Designing an antibody Fv against ribosomal RNA large subunit methyltransferase H

The target is this methyltransferase from a Bacteroidia bacterium, possibly a single domain of it: MKVELLVIGKVKQGFVNEGIAEYEKRIKHFVKFKINRLPSPKIKSKDEIQIVNAESLKLLSQIDKQDNLILLEIGGKSYNTLQFSKFIDKNINGFGGKTIFLIGGAYGVSDELKKRANHKISMSEFTFTHDMAQLILLEQLYRGYTVLNKIPYHH

The starting Fv has these heavy and light chains: VH: QVQLVQSGAEVKKPGASVKVSCKASGYTFTRHFMSWVRQAPGQGLEWMGWILPQIDKTSYNQKLQGRVTMTTDTSTSTAYMELRSLRSDDTAVYYCARLTKEYYASFDYWGQGTLVTVSS VL: DIVMTQSPDSLAVSLGERATINCKSSQSLGEGPLAFLRFTWYQQKPGQPPKLLIYWASFRASGVPDRFSGSGSGTDFTLTISSLQAEDVAVYYCQSAQGKVLTFGQGTKLEIK

Folding the sequences together gives this model.
């Protein structure tokens, strides 16, 4: 069983990078976990649709047919901490294969990538920047695992 | 250079409606939440709601639910706030304000404000 | 519903002295150690719209002098001006964000003593 965060582009703020590293370390205590960070595609167009399609093709190349893909998007299903812990247990631990959490670029993801997703979830009603969404997701994932393992963290 | 320019002051009678505009420039209009905040004379700030133009999604302050409608025209990068069934306590300066994507739910740019006076 | 309560409602401070403004939320602003991400300070000078001052409870917005600092977590947050300048006369507002809702404090008026 493996869990992966799949993202495109660099994290610019040092505080955010430190937070991501800390929660990555904490998550690895519960599950085999890695961050797969892809460089932004080289594209000459400023057209948002062309950027989204190039990014989505690059992201899709990292996803095997058998992988469990969880897409983060504003319209996805929201969970409180207890519900998310149950989601992890059922859909990650119960799956047994590789699970990929995916955060799209600034302009979102292609319709093809949306159709490929096995689950679509939301961390907040507000959009986060690409960078902050990573930190927020990792904190929530860690929090969910602490609930499943009865470790004091979530109140 | 990000800029939010609002429509001019308005005087209304109780029971009327008002529609305030906010023209945005210097950024990708559809990718940011636009919020409306009002301030009665000598009072604090009151959040009214937000709209995300990209997906035409809104959320309104519960106290104003049913009286407020927020819309956008993406072809002109303009946000609108309509407040119906006006009362004298709706007299306020109405601001549009952009939510940043860099800092969770913070307003990084504000319009100049539009005074709406409701008097009999 | 979250209520944001500032204290004091107003204060007068001599030039060059320290000013301290507190803001308390009626409930924690969410995820344990990351609650501070949902907390913002604004400055509003007379006749002007509010201006972003401090985001993420403690990070200065662009162009904000380093005499401004923010701190706090959970429910209790503080804005500090280490050495008051004349141009700092304003009303200061805290703001929270949780769920779909944004909430301002009632404001704190800062004057020169």
């Amino acid at each position: 069983m493996k869990v992966e965060l799949l993202v495109i582009g660099k994290v610019k703020q040092g505080f955010v990078n430190e937070g991501i590293a800390e929660y990555e370390k904490r998550i690895k205590h519960f599950v085999k976990f890695k961050i797969n960070r892809l460089p932004s595609p080289k594209i000459k167009s400023k057209d948002e649709i062309q950027i989204v399609n190039a990014e989505s093709l690059k992201l899709l190349s990292q996803i095997d047919k058998q992988d469990n893909l969880i897409l983060l998007e504003i319209g996805g299903k929201s969970y409180n901490t207890l519900q998310f812990s149950k989601f992890i247990d059922k859909n990650i631990n119960g799956f047994g294969g590789k699970t990929i959490f995916l955060i799209g670029g600034a302009y979102g993801v292609s319709d093809e990538l949306k159709k490929r997703a096995n689950h679509k979830i939301s961390m907040s009603e507000f959009t986060f920047t690409h960078d902050m969404a990573q930190l927020i997701l990792l904190e929530q994932l860690y929090r969910g695992y602490t609930v499943l393992n009865k470790i004091p963290y979530h109140h | 250079q990000v800029q939010l320019v609002q429509s001019g002051a308005e005087v209304k009678k109780p029971g009327a409606s008002v529609k305030v505009s906010c023209k945005a420039s210097g950024y990708t209009f559809t990718r940011h939440f636009m919020s409306w905040v009002r301030q009665a004379p000598g009072q604090g700030l009151e959040w009214m709601g937000w709209i995300l133009p990209q997906i035409d999604k809104t959320s309104y302050n519960q106290k104003l639910q049913g009286r407020v409608t927020m819309t956008t025209d993406t072809s002109t990068s303009t946000a609108y706030m309509e407040l119906r069934s006006l009362r004298s306590d709706d007299t306020a300066v109405y601001y549009c304000a952009r939510l940043t994507k860099e800092y969770y739910a913070s307003f990084d740019y504000w319009g100049q404000g539009t005074l709406v006076t409701v008097s009999s | 519903d979250i209520v944001m309560t500032q204290s004091p409602d107003s204060l007068a401070v001599s030039l060059g002295e320290r000013a301290t403004i507190n803001c308390k939320s009626s409930q924690s602003l969410g995820e344990g150690p990351l609650a501070f991400l949902r907390f913002t300070w604004y400055q509003q000078k007379p006749g002007q719209p509010p201006k972003l001052l401090i985001y993420w409870a403690s990070f200065r917005a662009s162009g904000v002098p380093d005499r401004f600092s923010g701190s706090g977590s959970g429910t209790d947050f503080t804005l500090t001006i280490s050495s008051l300048q004349a141009e700092d006369v304003a009303v200061y507002y805290c703001q929270s964000a949780q769920g779909k809702v944004l909430t301002f404090g009632q404001g704190t008026k800062l004057e020169i003593k």

The site centres on a target loop running from M123 to T129 and the helical stretch from M132 to R143, with F15, E48, I74, T81, Y107 and H154 among the surrounding residues. Numbering runs sequentially along each chain rather than by an antibody scheme, and binder residues are labelled heavy or light. All structures and binding effects here are computed, so experiments might show something different. The starting Fv has no reliable placement on the target.

Trial 1. Heavy L52A with light P33V/L102E is predicted to impair binding relative to the start. The substitutions trim a leucine in CDR-H2, free the CDR-L1 backbone from a proline ring and put a charge in CDR-L3. Neither version docks convincingly, so no contact explains the difference.

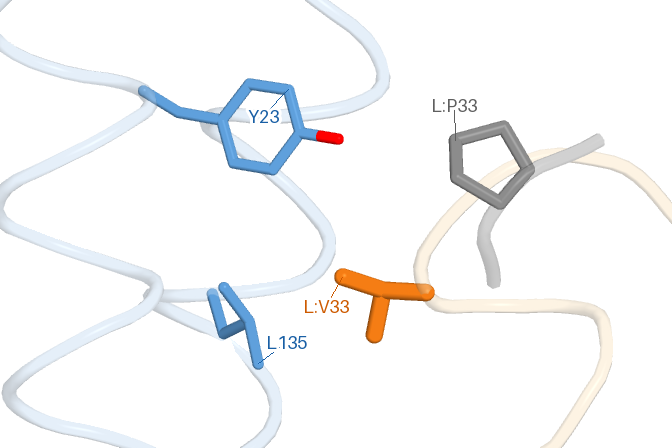
Light P33V near target Y23 and L135, with the old binder laid onto the new pose; in the close-ups, old side chains are gray, new ones orange and target residues blue. Throughout, dashed lines are the polar contacts of just the one model drawn; a bond that most other predictions lack is treated as absent in the text.

Trial 2. Heavy E102G with light E31P ranks lower than the start. Both remove an acid, glycine tending to loosen CDR-H3 and proline to stiffen CDR-L1. The Fv's position remains uncertain.

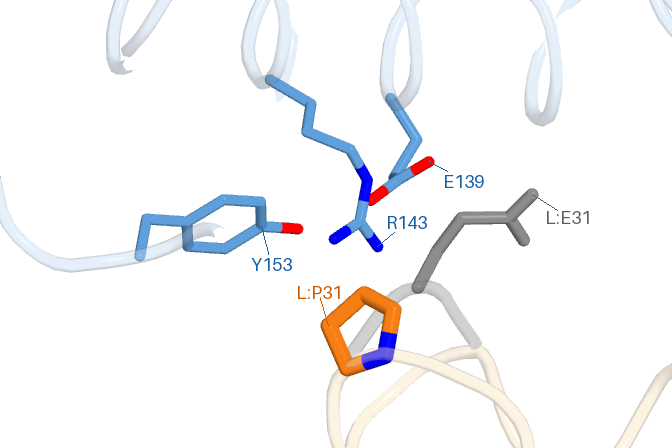
Light E31P near target E139, R143 and Y153, with the old binder superposed on the new pose.

Trial 3. Heavy K101N with light K100N gives a predicted loss. A lysine in each CDR3 becomes a shorter, neutral amide, and without a defined interface I cannot say whether charge or reach matters.

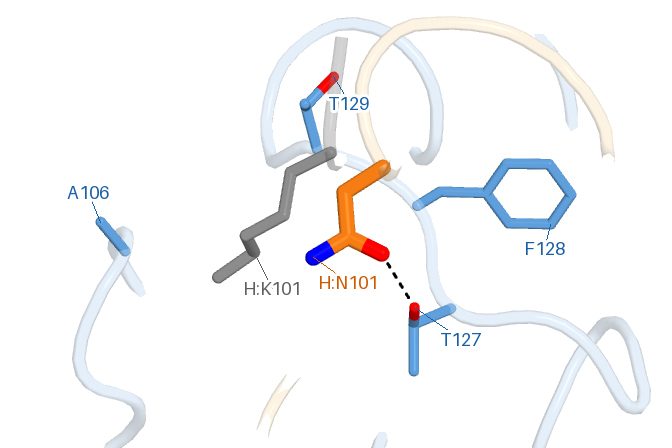
Heavy K101N beside target A106, T127, F128 and T129.

Trial 4. Heavy K101S with light L34P is predicted to be deleterious. The CDR-H3 lysine shrinks to a small hydroxyl side chain, while CDR-L1 trades a leucine for a backbone constraint. No dependable pose emerges.

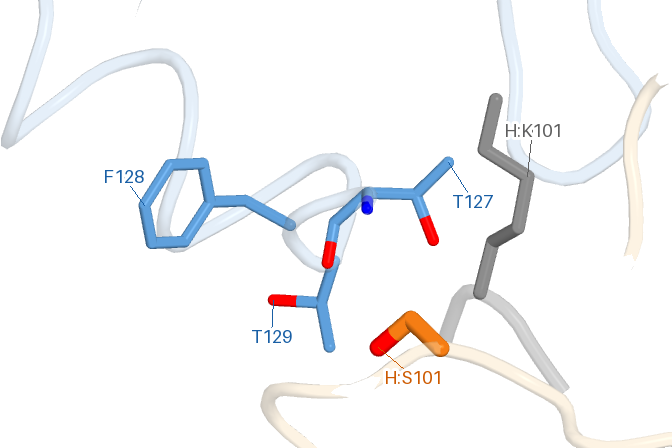
Heavy K101S near target T127, F128 and T129, with the old binder overlaid on the new pose.

Trial 5. Heavy A105L with light L34G/G99E also ranks below the start. This adds hydrophobic bulk to CDR-H3, strips it from CDR-L1 and places an acid in CDR-L3. There are no trustworthy contacts to separate these effects.

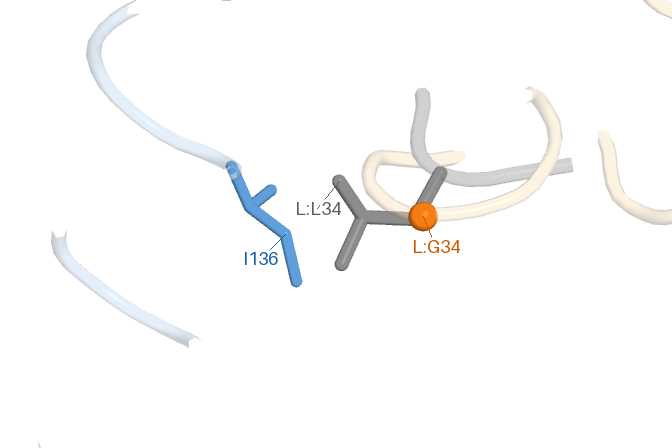
Light L34G near target I136, with the old binder laid onto the new pose.

Trial 6. Heavy R31Y/A105P with light E31G is predicted to weaken binding. CDR-H1 exchanges a positive charge for an aromatic ring, CDR-H3 gains a proline and CDR-L1 loses an acid. Docking stays unresolved.

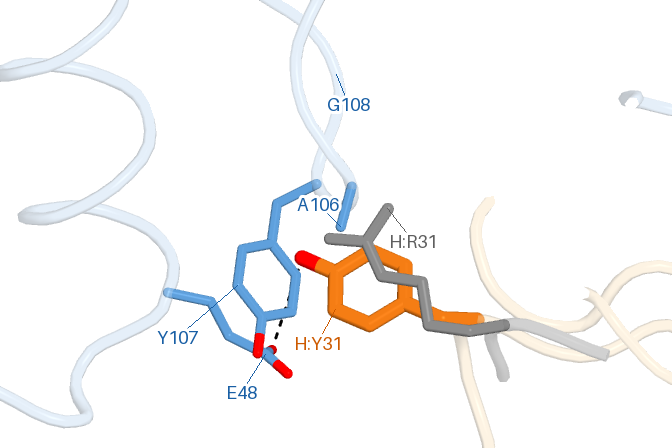
Heavy R31Y with target E48, A106, Y107 and G108.

Trial 7. Heavy E102T with light G99Y comes out as a predicted loss. Both trials that remove the CDR-H3 glutamate rank lower, but each carries another substitution and lacks a settled pose, so the acid is not shown to be necessary.

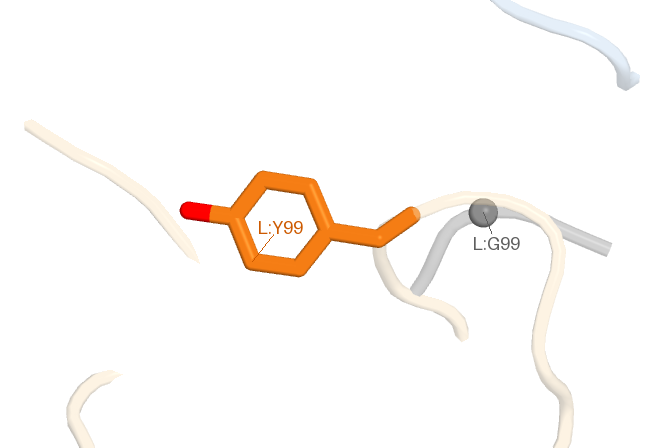
Light G99Y, with no target residue close enough to draw.

Trial 8. Light E31R/L37D ranks lower than the start. Within CDR-L1, one charge is reversed and a leucine becomes an acid. Aspartate is costly to bury, though the uncertain placement leaves that explanation untested.

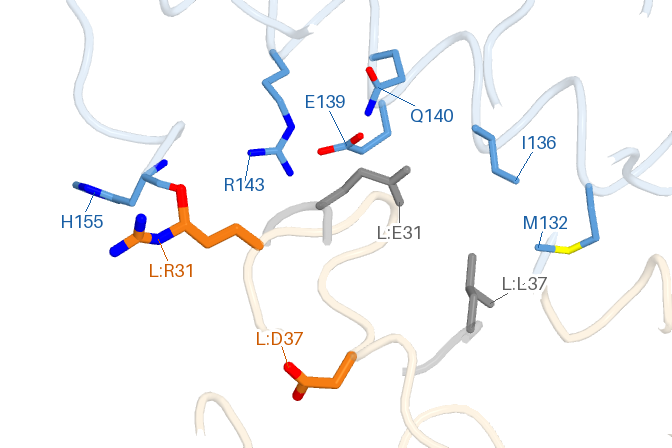
Light E31R/L37D with target M132, I136, E139, Q140, R143 and H155.

Trial 9. Heavy K101T with light G32D is predicted to impair binding, again with no clear pose. Asparagine, serine and threonine at heavy 101 have now all accompanied losses. That hints at a preference for lysine, although the CDR-H3 position never changes alone.

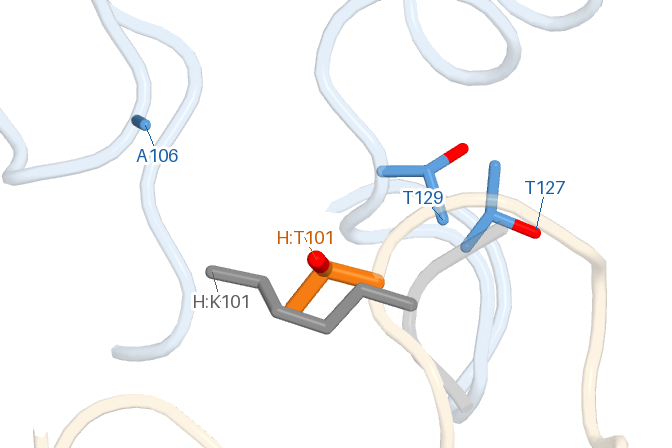
Heavy K101T near target A106, T127 and T129.

Trial 10. Heavy L52V/I55L with light L37M is predicted to be deleterious. These substitutions in CDR-H2 and CDR-L1 keep hydrophobic character and alter only length or branching. They yield no interface to interpret, and the start remains the best design so far.

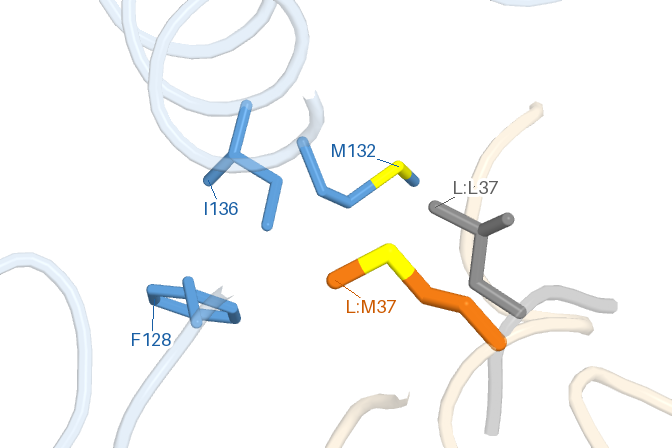
Light L37M with target F128, M132 and I136.

Trial 11. Heavy F33H/Y104F is predicted to improve binding. The Fv now takes a confident pose. In CDR-H1, heavy H33 hydrogen-bonds to the backbone of target E125 and rests against F126 and T127. In CDR-H3, heavy F104 packs against target F126 and F128. Histidine keeps a flat ring while offering a hydrogen bond that phenylalanine cannot make, and dropping the tyrosine hydroxyl plausibly suits an aromatic patch. Either substitution could be responsible, and both are carried forward.

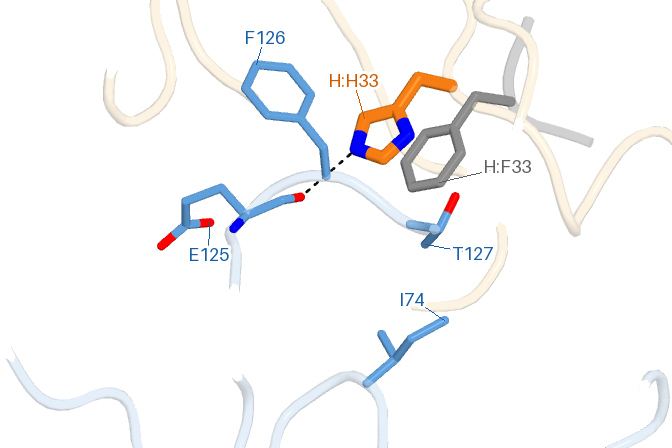
Heavy F33H with target I74, E125, F126 and T127.

Trial 12. Heavy L99I/T100S with light P33L brings a predicted gain over trial 11. In CDR-H3, heavy I99 lies against target F126 as the leucine did, and heavy S100, like the threonine, only grazes T127. The clearer change is in CDR-L1, where light P33 touched target Y153 and the leucine instead meets L135 on the helix. Elsewhere, heavy F104 picks up target S124, while light A97 loses F126. Leucine's reach toward a hydrophobic partner is a reasonable explanation, but it is not isolated. Valine here belonged to a losing combination in trial 1, on a different background. All three substitutions stay.

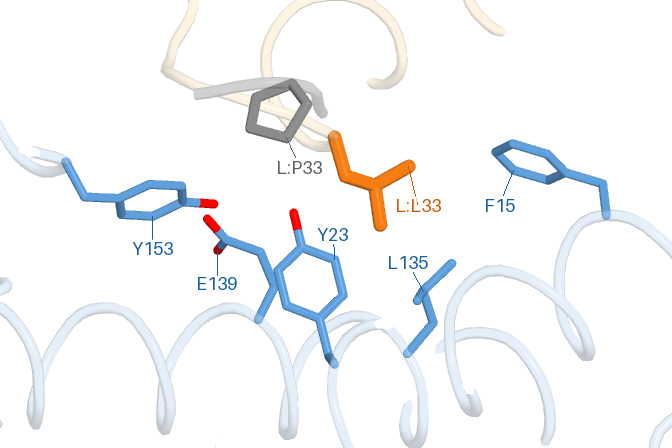
Light P33L with target F15, Y23, L135, E139 and Y153.

Trial 13. Light R38Q/A57I ranks far higher than the best design so far. Neither position, in CDR-L1 and CDR-L2 respectively, holds a steady target contact before or after. The differences appear elsewhere: light E31 leaves target H155 and hydrogen-bonds to T81, including its backbone, heavy F104 gains T127, and heavy K101 loses F128. Removing a charge and adding bulk may reposition the loops, but direct contacts do not explain the gain. Both substitutions are kept.

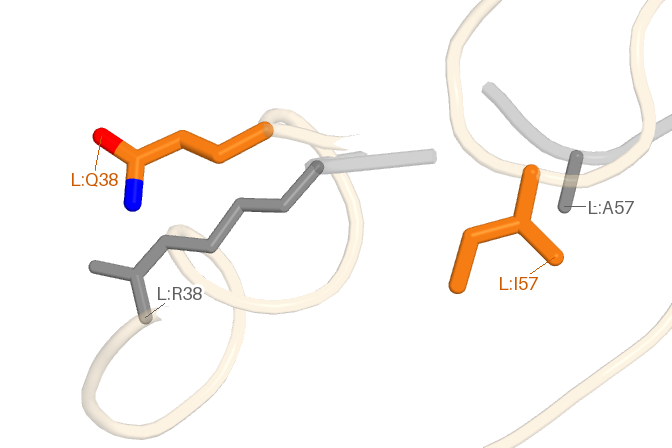
Light R38Q/A57I, with no target residue within drawing range.

Trial 14. Heavy I55N with light G32A produces a large predicted loss against trial 13. The pose is no longer reliable. In CDR-H2, heavy I55 had packed against target I74, a hydrophobic pairing that asparagine would serve poorly. In CDR-L1, light G32 had only brushed target E139 and R143, and a methyl group might crowd them or restrict the loop. Either could account for the result, and neither is kept.

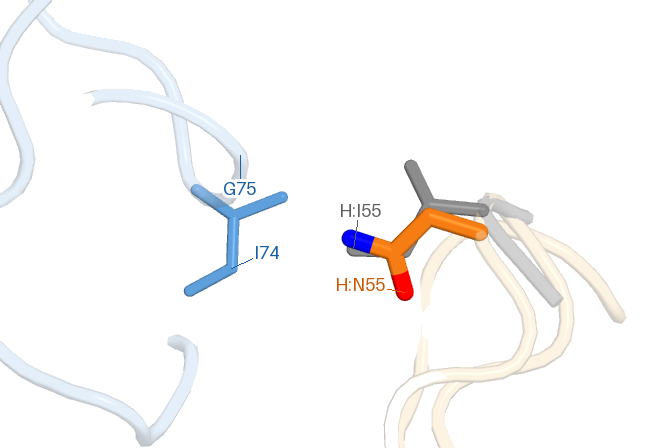
Heavy I55N beside target I74 and G75.

The best design overall is that of trial 13, which ranks far above the start and has a confidently predicted interface. It carries heavy F33H/L99I/T100S/Y104F and light P33L/R38Q/A57I.

Its sequences are: VH: QVQLVQSGAEVKKPGASVKVSCKASGYTFTRHHMSWVRQAPGQGLEWMGWILPQIDKTSYNQKLQGRVTMTTDTSTSTAYMELRSLRSDDTAVYYCARISKEYFASFDYWGQGTLVTVSS VL: DIVMTQSPDSLAVSLGERATINCKSSQSLGEGLLAFLQFTWYQQKPGQPPKLLIYWISFRASGVPDRFSGSGSGTDFTLTISSLQAEDVAVYYCQSAQGKVLTFGQGTKLEIK

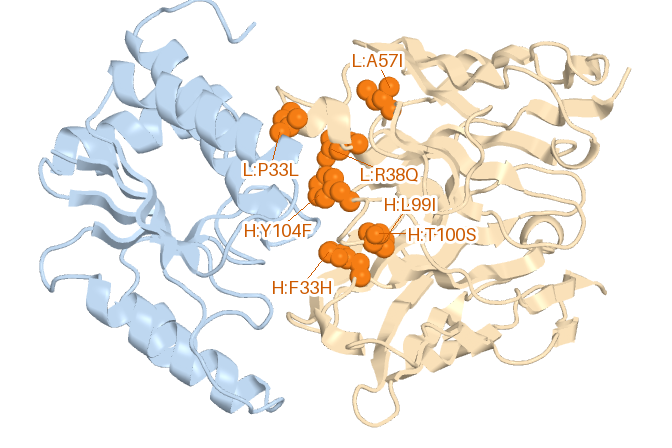
The final complex, with the target pale blue, the binder pale orange and side chains that differ from the start as orange spheres.

The predictions favor a binder that surrounds target F126 with rings and aliphatic side chains, here heavy H33, W50, I99, F104 and A105 and light L102. Heavy F104 spans the loop from S124 to F128, while heavy H33 adds a hydrogen bond to the E125 backbone. Hydrophobic side chains also cover the neighboring surface: light L33, L34 and L37 share target F128, M132, L135 and I136, light W56 meets F15 and M132, and heavy L52 and I55 cover I74.

Around these patches, the modelled interface uses matched polar groups. Heavy R31 forms a salt bridge with target E48 and hydrogen-bonds to the Y107 backbone, heavy K57 pairs with E125, and light E31 hydrogen-bonds to T81. Heavy K101 and light K100 lie against target T127 and E125 respectively. Light Q38 and I57 are favored as a pair despite making no steady contact.

The predictions argue most strongly against combining a polar residue at heavy 55 with a side chain at light 32. More tentatively, they discourage shortening those two lysines or replacing the contacting leucines with small or charged residues, since those substitutions were tried only in combinations and before any pose was established.